The target is a CHAP domain-containing protein from Bifidobacterium catenulatum.

Target sequence: MPGWGNAATWAGSAASAGYTVDGSPSAGSVIVFQPGVLGASAGYGHVAMVEEVRGDGSILISESNVLGLGVVSTREISASQLAAAGSGVRYIH

Starting nanobody sequence, numbered sequentially along the chain: QVQLVESGGGLVQAGGSLRLSCAASGSISSISPMGWYRQAPGKQRELVAAIIGERFKLYADSVKGRFTLSRDNAKNTVYLQMNSLKPEDTAVYYCNVQDDEPYWGQGTQVTVSS

Predicted starting complex, target first:
């Protein structure tokens, strides 16, 4: 399938649509993981919703299909994990 | 497990309108991107429109201003309102849900006669 299944394509498509895409999380933004980043699928990448940006630089995200089909769960990502991921994560605002 | 059922396709005169529906069975969160792709004979499948969450909507340049995507989370359904249809919109339209794995419907034919 062309394009849409790759995290870079989702961020690029959002930028082309006029949304702000950058490296800074905010509550309500979509976090886009490049394939293989922070547990994301090696073939497709991953998306999740940023629920909270904490004072220590960590974020809380909500995501689906990690614990089971259709199951929404939350995951905390530490500031050090985000730093190590670098440009492997992007945010759509 | 997740099944996508498209409806609303058909034959329409140029300038006319159609509304496509895609109902998802099973549990799909509002976080999962949903949308529509199309494929005309001899062409690659292309993105038409997609929605991520409740408010992030993407449209192919060729359909902007003519097609409108909306989502009903209570019914796990996305709709594509297609106005001012042109013969070049003729294609099989596929519903898609993207997460860690893509799920595809079987497609619905849209044919626009000149």

Structures and outcomes here are computed rather than measured, so read every effect on binding as a prediction.

What does S27A+S32Y+L58M do to the starting nanobody?

Prediction: The mutant scores about level with its parent, which is retained. In CDR1, Ala27 only grazes target Gly70, where serine packed, and Tyr32 moves a hydrogen bond from target Ser64 to Asn65. In CDR2, Met58 keeps target Ala14 but trades Trp4 and Ser13 for Trp10 and Tyr19. These exchanges may roughly cancel.

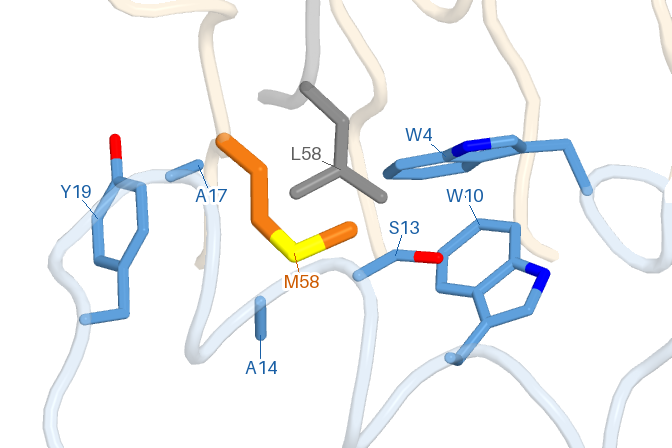
L58M, with the old side chain gray, the new one orange and target residues, including Trp10, Ala14 and Tyr19, blue. These views use one predicted model apiece and draw its polar contacts as dashes; the description keeps to bonds found in a majority of the models.

How does R55M+F56W+P102S fare?

Prediction: It scores below the parent and is dropped. In the parent, binder Arg55 hydrogen-bonds to the target's Gly28 backbone, Phe56 sits against target Tyr19, Val30, Ile92 and His93, and Pro102 meets target Tyr44. Methionine cannot donate arginine's side-chain hydrogen bonds and tryptophan needs more room, but the mutant has no reliable pose to confirm either explanation.

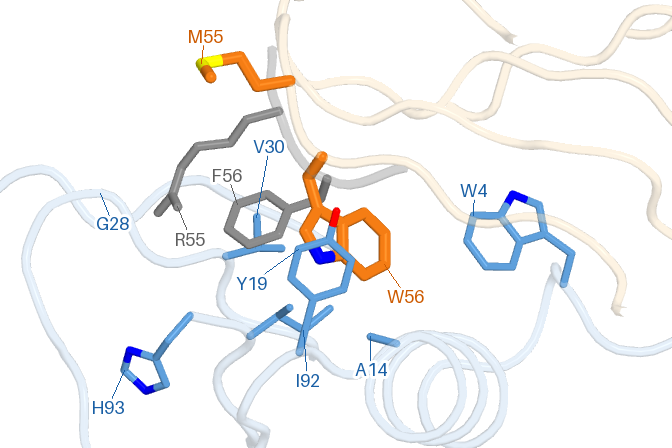
F56W and R55M laid onto the parent's pose, near target Tyr19, Gly28, Val30 and Ile92.

What happens with S30Y+D99L?

Prediction: This mutant is superior by the score and becomes the parent. In CDR3, Leu99 gives up aspartate's hydrogen bond to target Asn65 but packs against both Asn65 and Leu69. Binder Tyr30 brushes target Met49 and Glu51, where serine had no lasting partner. The added nonpolar packing plausibly helps, though neither mutation is tested alone.

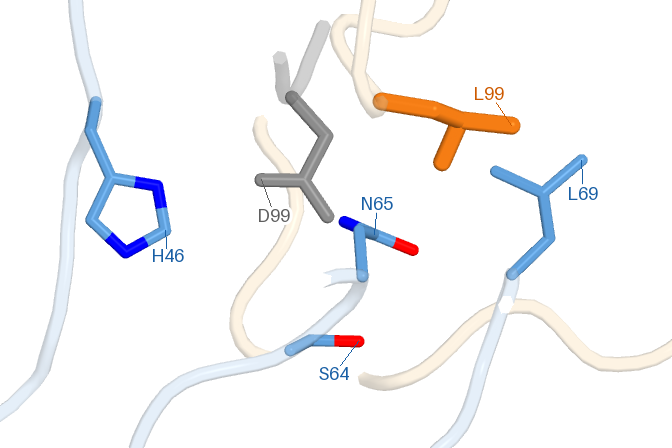
D99L beside target His46, Ser64, Asn65 and Leu69.

Where does S29A+I31L+E101P land?

Prediction: It scores below the parent, which stays. Binder Ala29 lacks the hydroxyl that bonded to target Ser64. Leu31 keeps target Ser62 and Val72 but loses Ala48, Met49, Glu63 and Ser64, while binder Pro101 meets target Tyr44 as glutamate did. The pose also shifts, making the cost hard to assign.

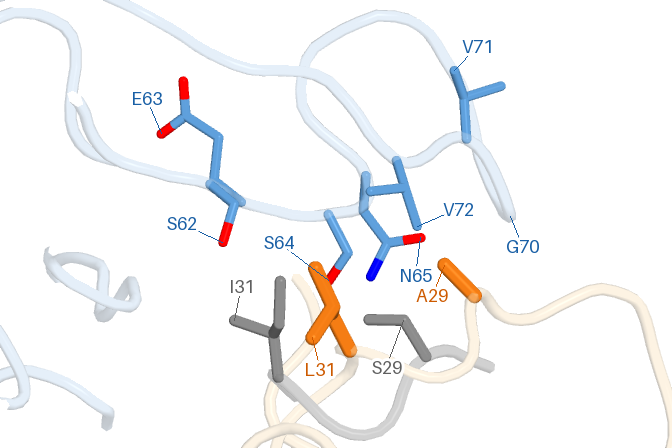
I31L and S29A near target Ser62, Ser64, Gly70 and Val72.

What about I31L+K57T+D100I?

Prediction: The mutant scores above the parent, and all three mutations carry forward. In a shifted pose, binder Leu31 lies against target Met49, Ser62, Glu63 and Val72, releasing Ala48 and Ser64. Binder Thr57 loses a backbone hydrogen bond to target Tyr19. Ile100 replaces a charge against nonpolar target Leu69, which may contribute, although the gain belongs to the trio.

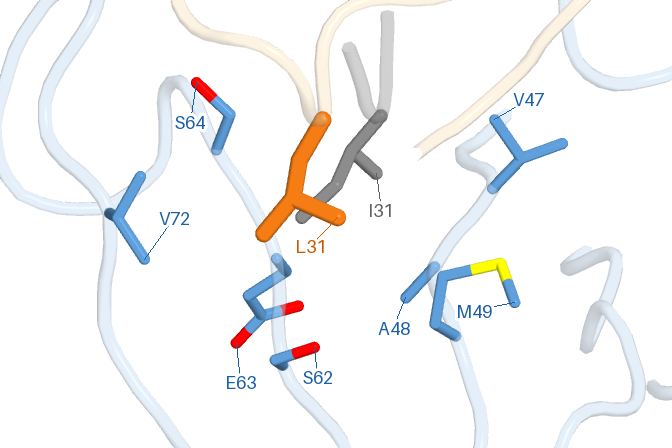
I31L among target Met49, Ser62, Glu63 and Val72.

What does T57L do?

Prediction: The score is essentially unchanged, so Thr57 stays. Threonine and leucine alike only skim target Tyr19, which suggests that this CDR2 side chain contributes little.

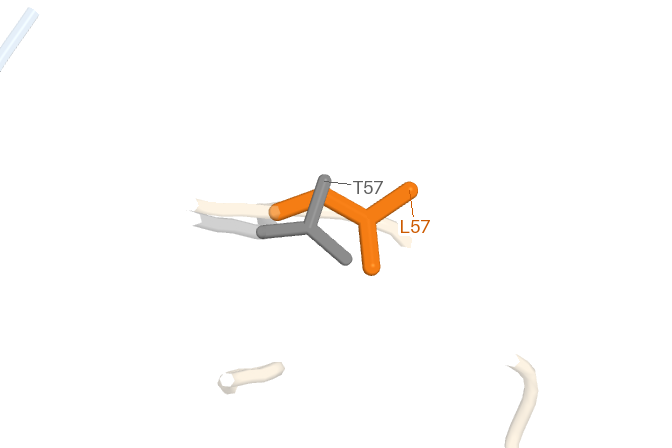
T57L, with no target residue close enough to be drawn.

How does L31M+I100D compare?

Prediction: By the score it is inferior, and the parent stands. Binder Met31 exchanges target Glu63 for Ser64. Asp100 still touches target Leu69, but binder Leu99 no longer does. Returning a charge to this nonpolar spot could be costly, though the methionine could equally be responsible.

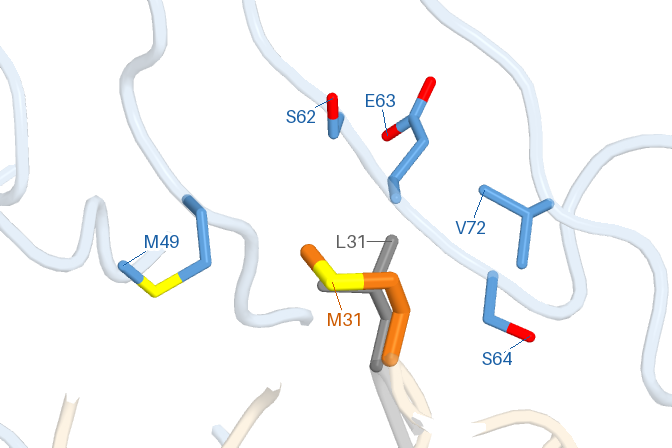
L31M beside target Met49, Ser62, Glu63, Ser64 and Val72.

What comes of S29T+T57S+L58D?

Prediction: It scores far below the parent and is discarded. Its placement is uncertain, so the clues come from the parent, where binder Ser29 bonds to target Ser64 and Leu58 nestles among target Trp10, Ala14, Tyr19 and Ile92. Putting a carboxylate in that hydrophobic patch is the likeliest problem.

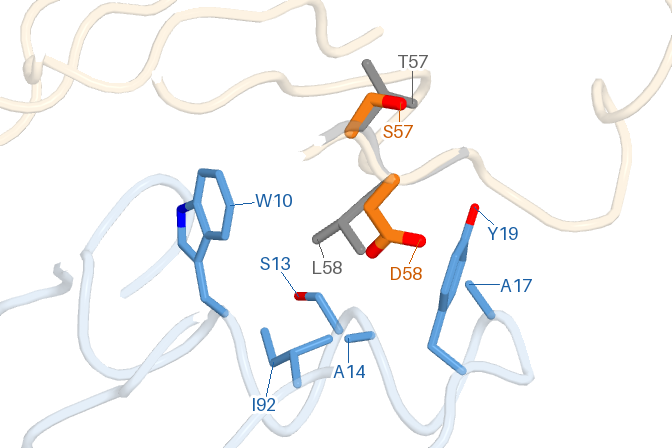
L58D and T57S laid onto the parent's pose, near target Trp10, Ala14, Tyr19 and Ile92.

And L31M alone?

Prediction: It scores below the parent, so Leu31 remains. Methionine keeps all of leucine's target partners and adds Ser64, so the contacts do not explain the drop. Perhaps its flexible chain costs more to hold still than branched leucine does.

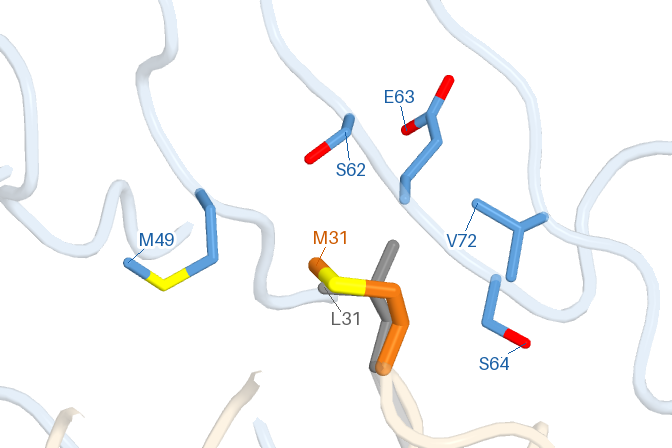
L31M among target Met49, Ser62, Ser64 and Val72.

What is the effect of N96I?

Prediction: Mutant and parent score about the same, and Asn96 stays. In CDR3, isoleucine rests against target Gly5, which asparagine only grazed. Binder Thr57 gains a backbone bond to target Tyr19, but Ile52 lets go of target Val47, Ala48 and Met49, possibly offsetting the gains.

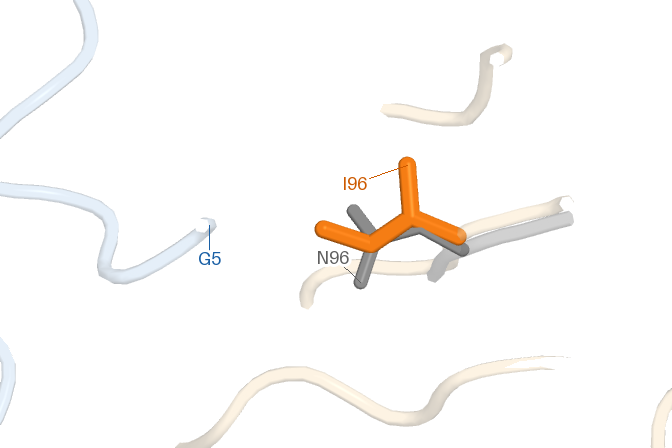
N96I beside target Gly5.

How does L31F+F56Y+P102S turn out?

Prediction: It is far inferior by the score and is dropped. Binder Tyr56 adds hydrogen bonds to the backbone of target Ile92 and His93, and Ser102 bonds to target Gly5 but gives up proline's packing against target Tyr44. Around the bulkier Phe31, CDR1 loses hydrogen bonds to target Gly70 and Ser64. The new bonds apparently do not repay the losses.

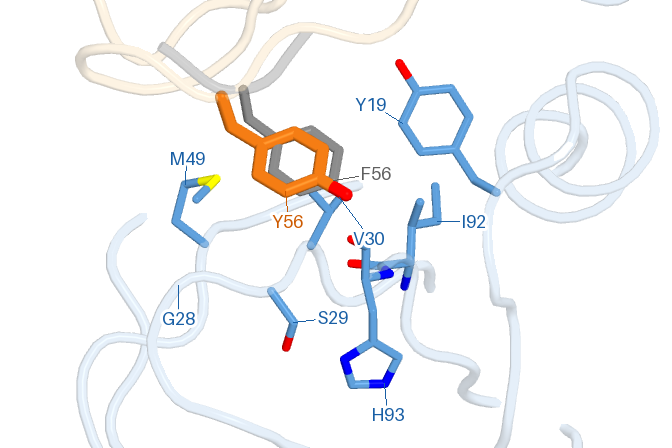
F56Y near target Val30, Met49, Ile92 and His93.

What does L31F do by itself?

Prediction: This mutant scores below the parent, which keeps Leu31. The ring retains target Met49, Ser62 and Val72 but loses Glu63, and may fit this stretch of strand less well. The smaller drop suggests that F56Y, P102S or both added to the previous mutant's penalty.

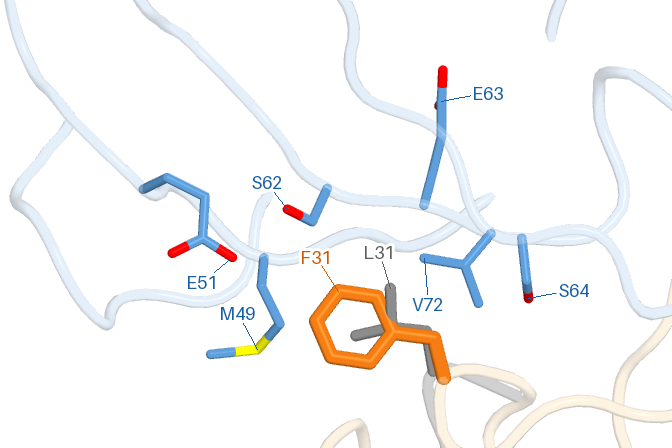
L31F among target Met49, Ser62, Glu63 and Val72.

What happens with Q98I?

Prediction: It scores far above the parent and replaces it. In CDR3, glutamine lay against target Asn6 and Ala7, whereas isoleucine meets Ala7 and Trp10. A branched hydrocarbon probably suits the tryptophan ring better than a polar amide does. Nearby, binder Leu99 gains a backbone hydrogen bond to target Asn65, and Pro102 picks up target Asn6.

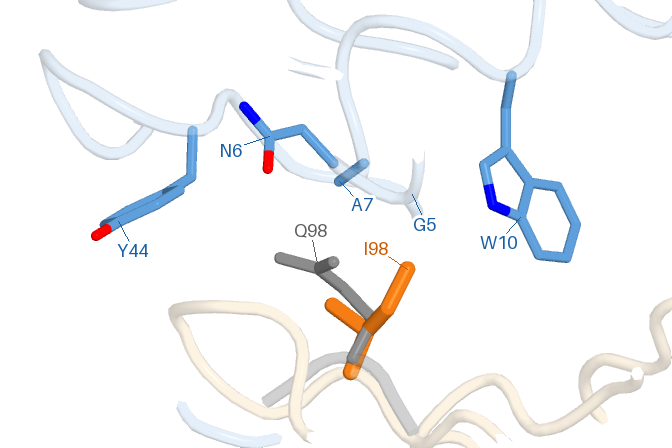
Q98I beside target Asn6, Ala7 and Trp10.

Where does Y30Q+F56N land?

Prediction: The score puts it below the parent, which is kept. Binder Gln30 loses tyrosine's contact with target Val72. Asn56 bonds to the target's Gly28 backbone and keeps Val30 and Met49, but no longer reaches Ile92 or His93. Losing the packing of either ring could explain the decline.

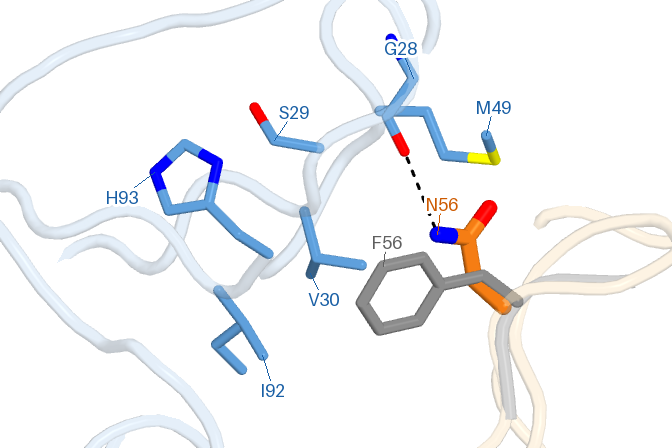
F56N near target Gly28, Val30, Met49 and Ile92.

How about S27G+S32F+P102I?

Prediction: Far inferior by the score, this mutant is set aside. In the parent, binder Ser27 lies along target Leu69 and Gly70, Ser32 bonds to target Asn65, and Pro102 fits against target Gly5, Asn6 and Tyr44. Looser loops or a crowding phenylalanine might be at fault, but without a dependable pose these are guesses.

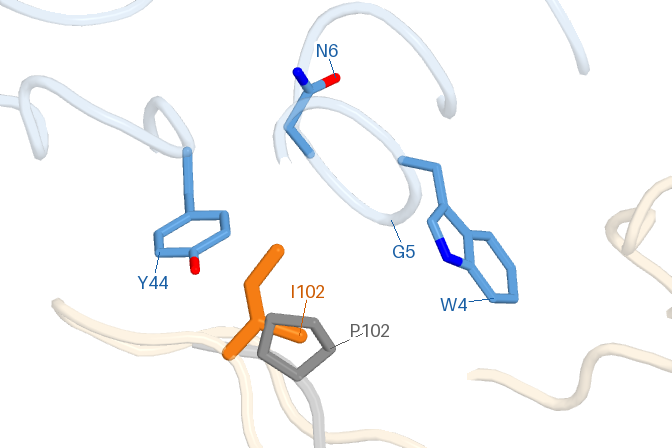
P102I near target Trp4, Gly5, Asn6 and Tyr44.

What does S27R+I52F bring?

Prediction: It scores below the parent and is not kept. Binder Arg27 loses serine's backbone hydrogen bond to target Gly70 and only brushes Leu69. Phe52 keeps target Trp10, Val47, Ala48 and Met49 and adds Val30, but binder Leu31 and Phe56 both lose target Met49, hinting that the ring displaces its neighbours.

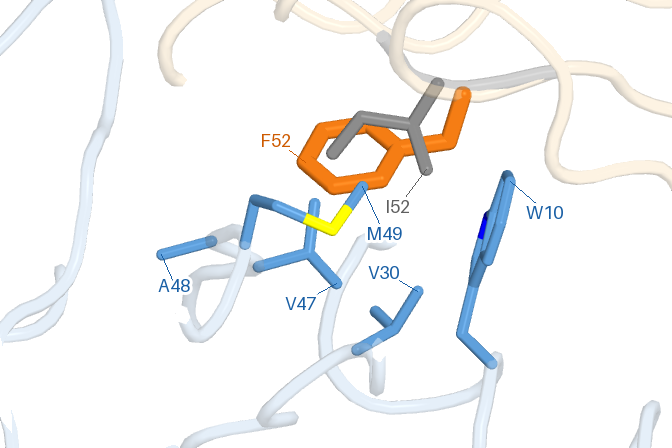
I52F among target Trp10, Val30, Val47 and Met49.

How does S32L+I51Y fare?

Prediction: The mutant scores far below the parent, which stays. Binder Leu32 cannot make serine's hydrogen bond to target Asn65, and Tyr51 loses isoleucine's faint touch on target Trp10. The nanobody shifts, and CDR1 also loses its bonds to target Gly70 and Ser64. Either enlarged side chain could be the trigger.

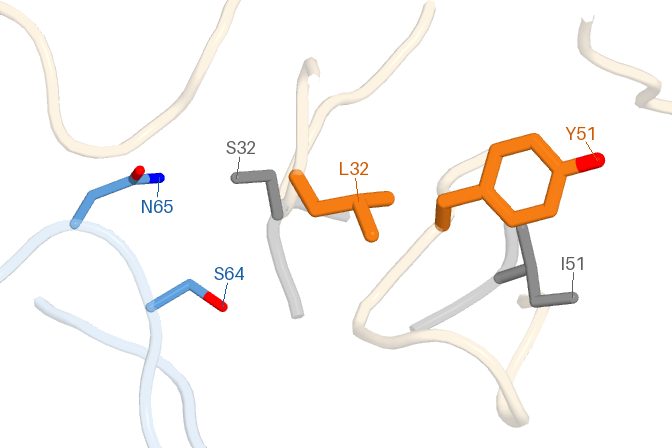
S32L and I51Y, with target Ser64 and Asn65.

What comes of I52N+L99V?

Prediction: By the score it is far inferior, and the parent is retained. Polar Asn52 keeps target Trp10 and Met49 but loses Val47 and Ala48. The shorter Val99 keeps its backbone bond to target Asn65 but stops packing against it. Thinner nonpolar packing probably accounts for the fall.

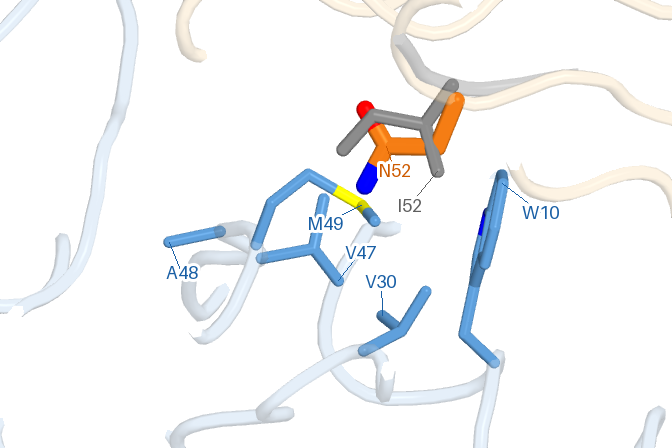
I52N beside target Trp10, Val47, Ala48 and Met49.

The best design overall is S30Y+I31L+K57T+Q98I+D99L+D100I, which scores far above the start and has a confidently predicted interface.

Final sequence: QVQLVESGGGLVQAGGSLRLSCAASGSISYLSPMGWYRQAPGKQRELVAAIIGERFTLYADSVKGRFTLSRDNAKNTVYLQMNSLKPEDTAVYYCNVILIEPYWGQGTQVTVSS

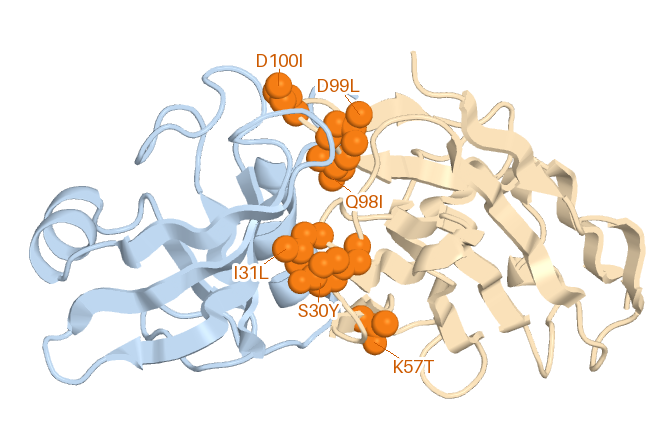
The final complex, with the target pale blue, the binder pale orange and side chains that differ from the start as orange spheres.

Against this target, the predictions favor branched nonpolar side chains in CDR3. Binder Ile98 against target Ala7 and Trp10 is the clearest case, while Leu99 and Ile100, both against target Leu69, arrive only in combined mutants. In CDR2 they favor keeping hydrophobic Ile52, Phe56 and Leu58 over the surface formed by target Trp10, Tyr19, Val30, Met49 and Ile92. In CDR1 they prefer leucine at position 31 to methionine or phenylalanine, with Tyr30 on target Val72 and small serines at 27, 29 and 32 preserving hydrogen bonds to target Gly70, Ser64 and Asn65. Binder position 57 accepts threonine or leucine.

The changes to avoid, judging from combined mutants, are polar or charged residues at binder positions 52, 56 and 58, larger rings at 52 or 56, replacement of Pro102, and anything that pulls CDR1 off its hydrogen bonds.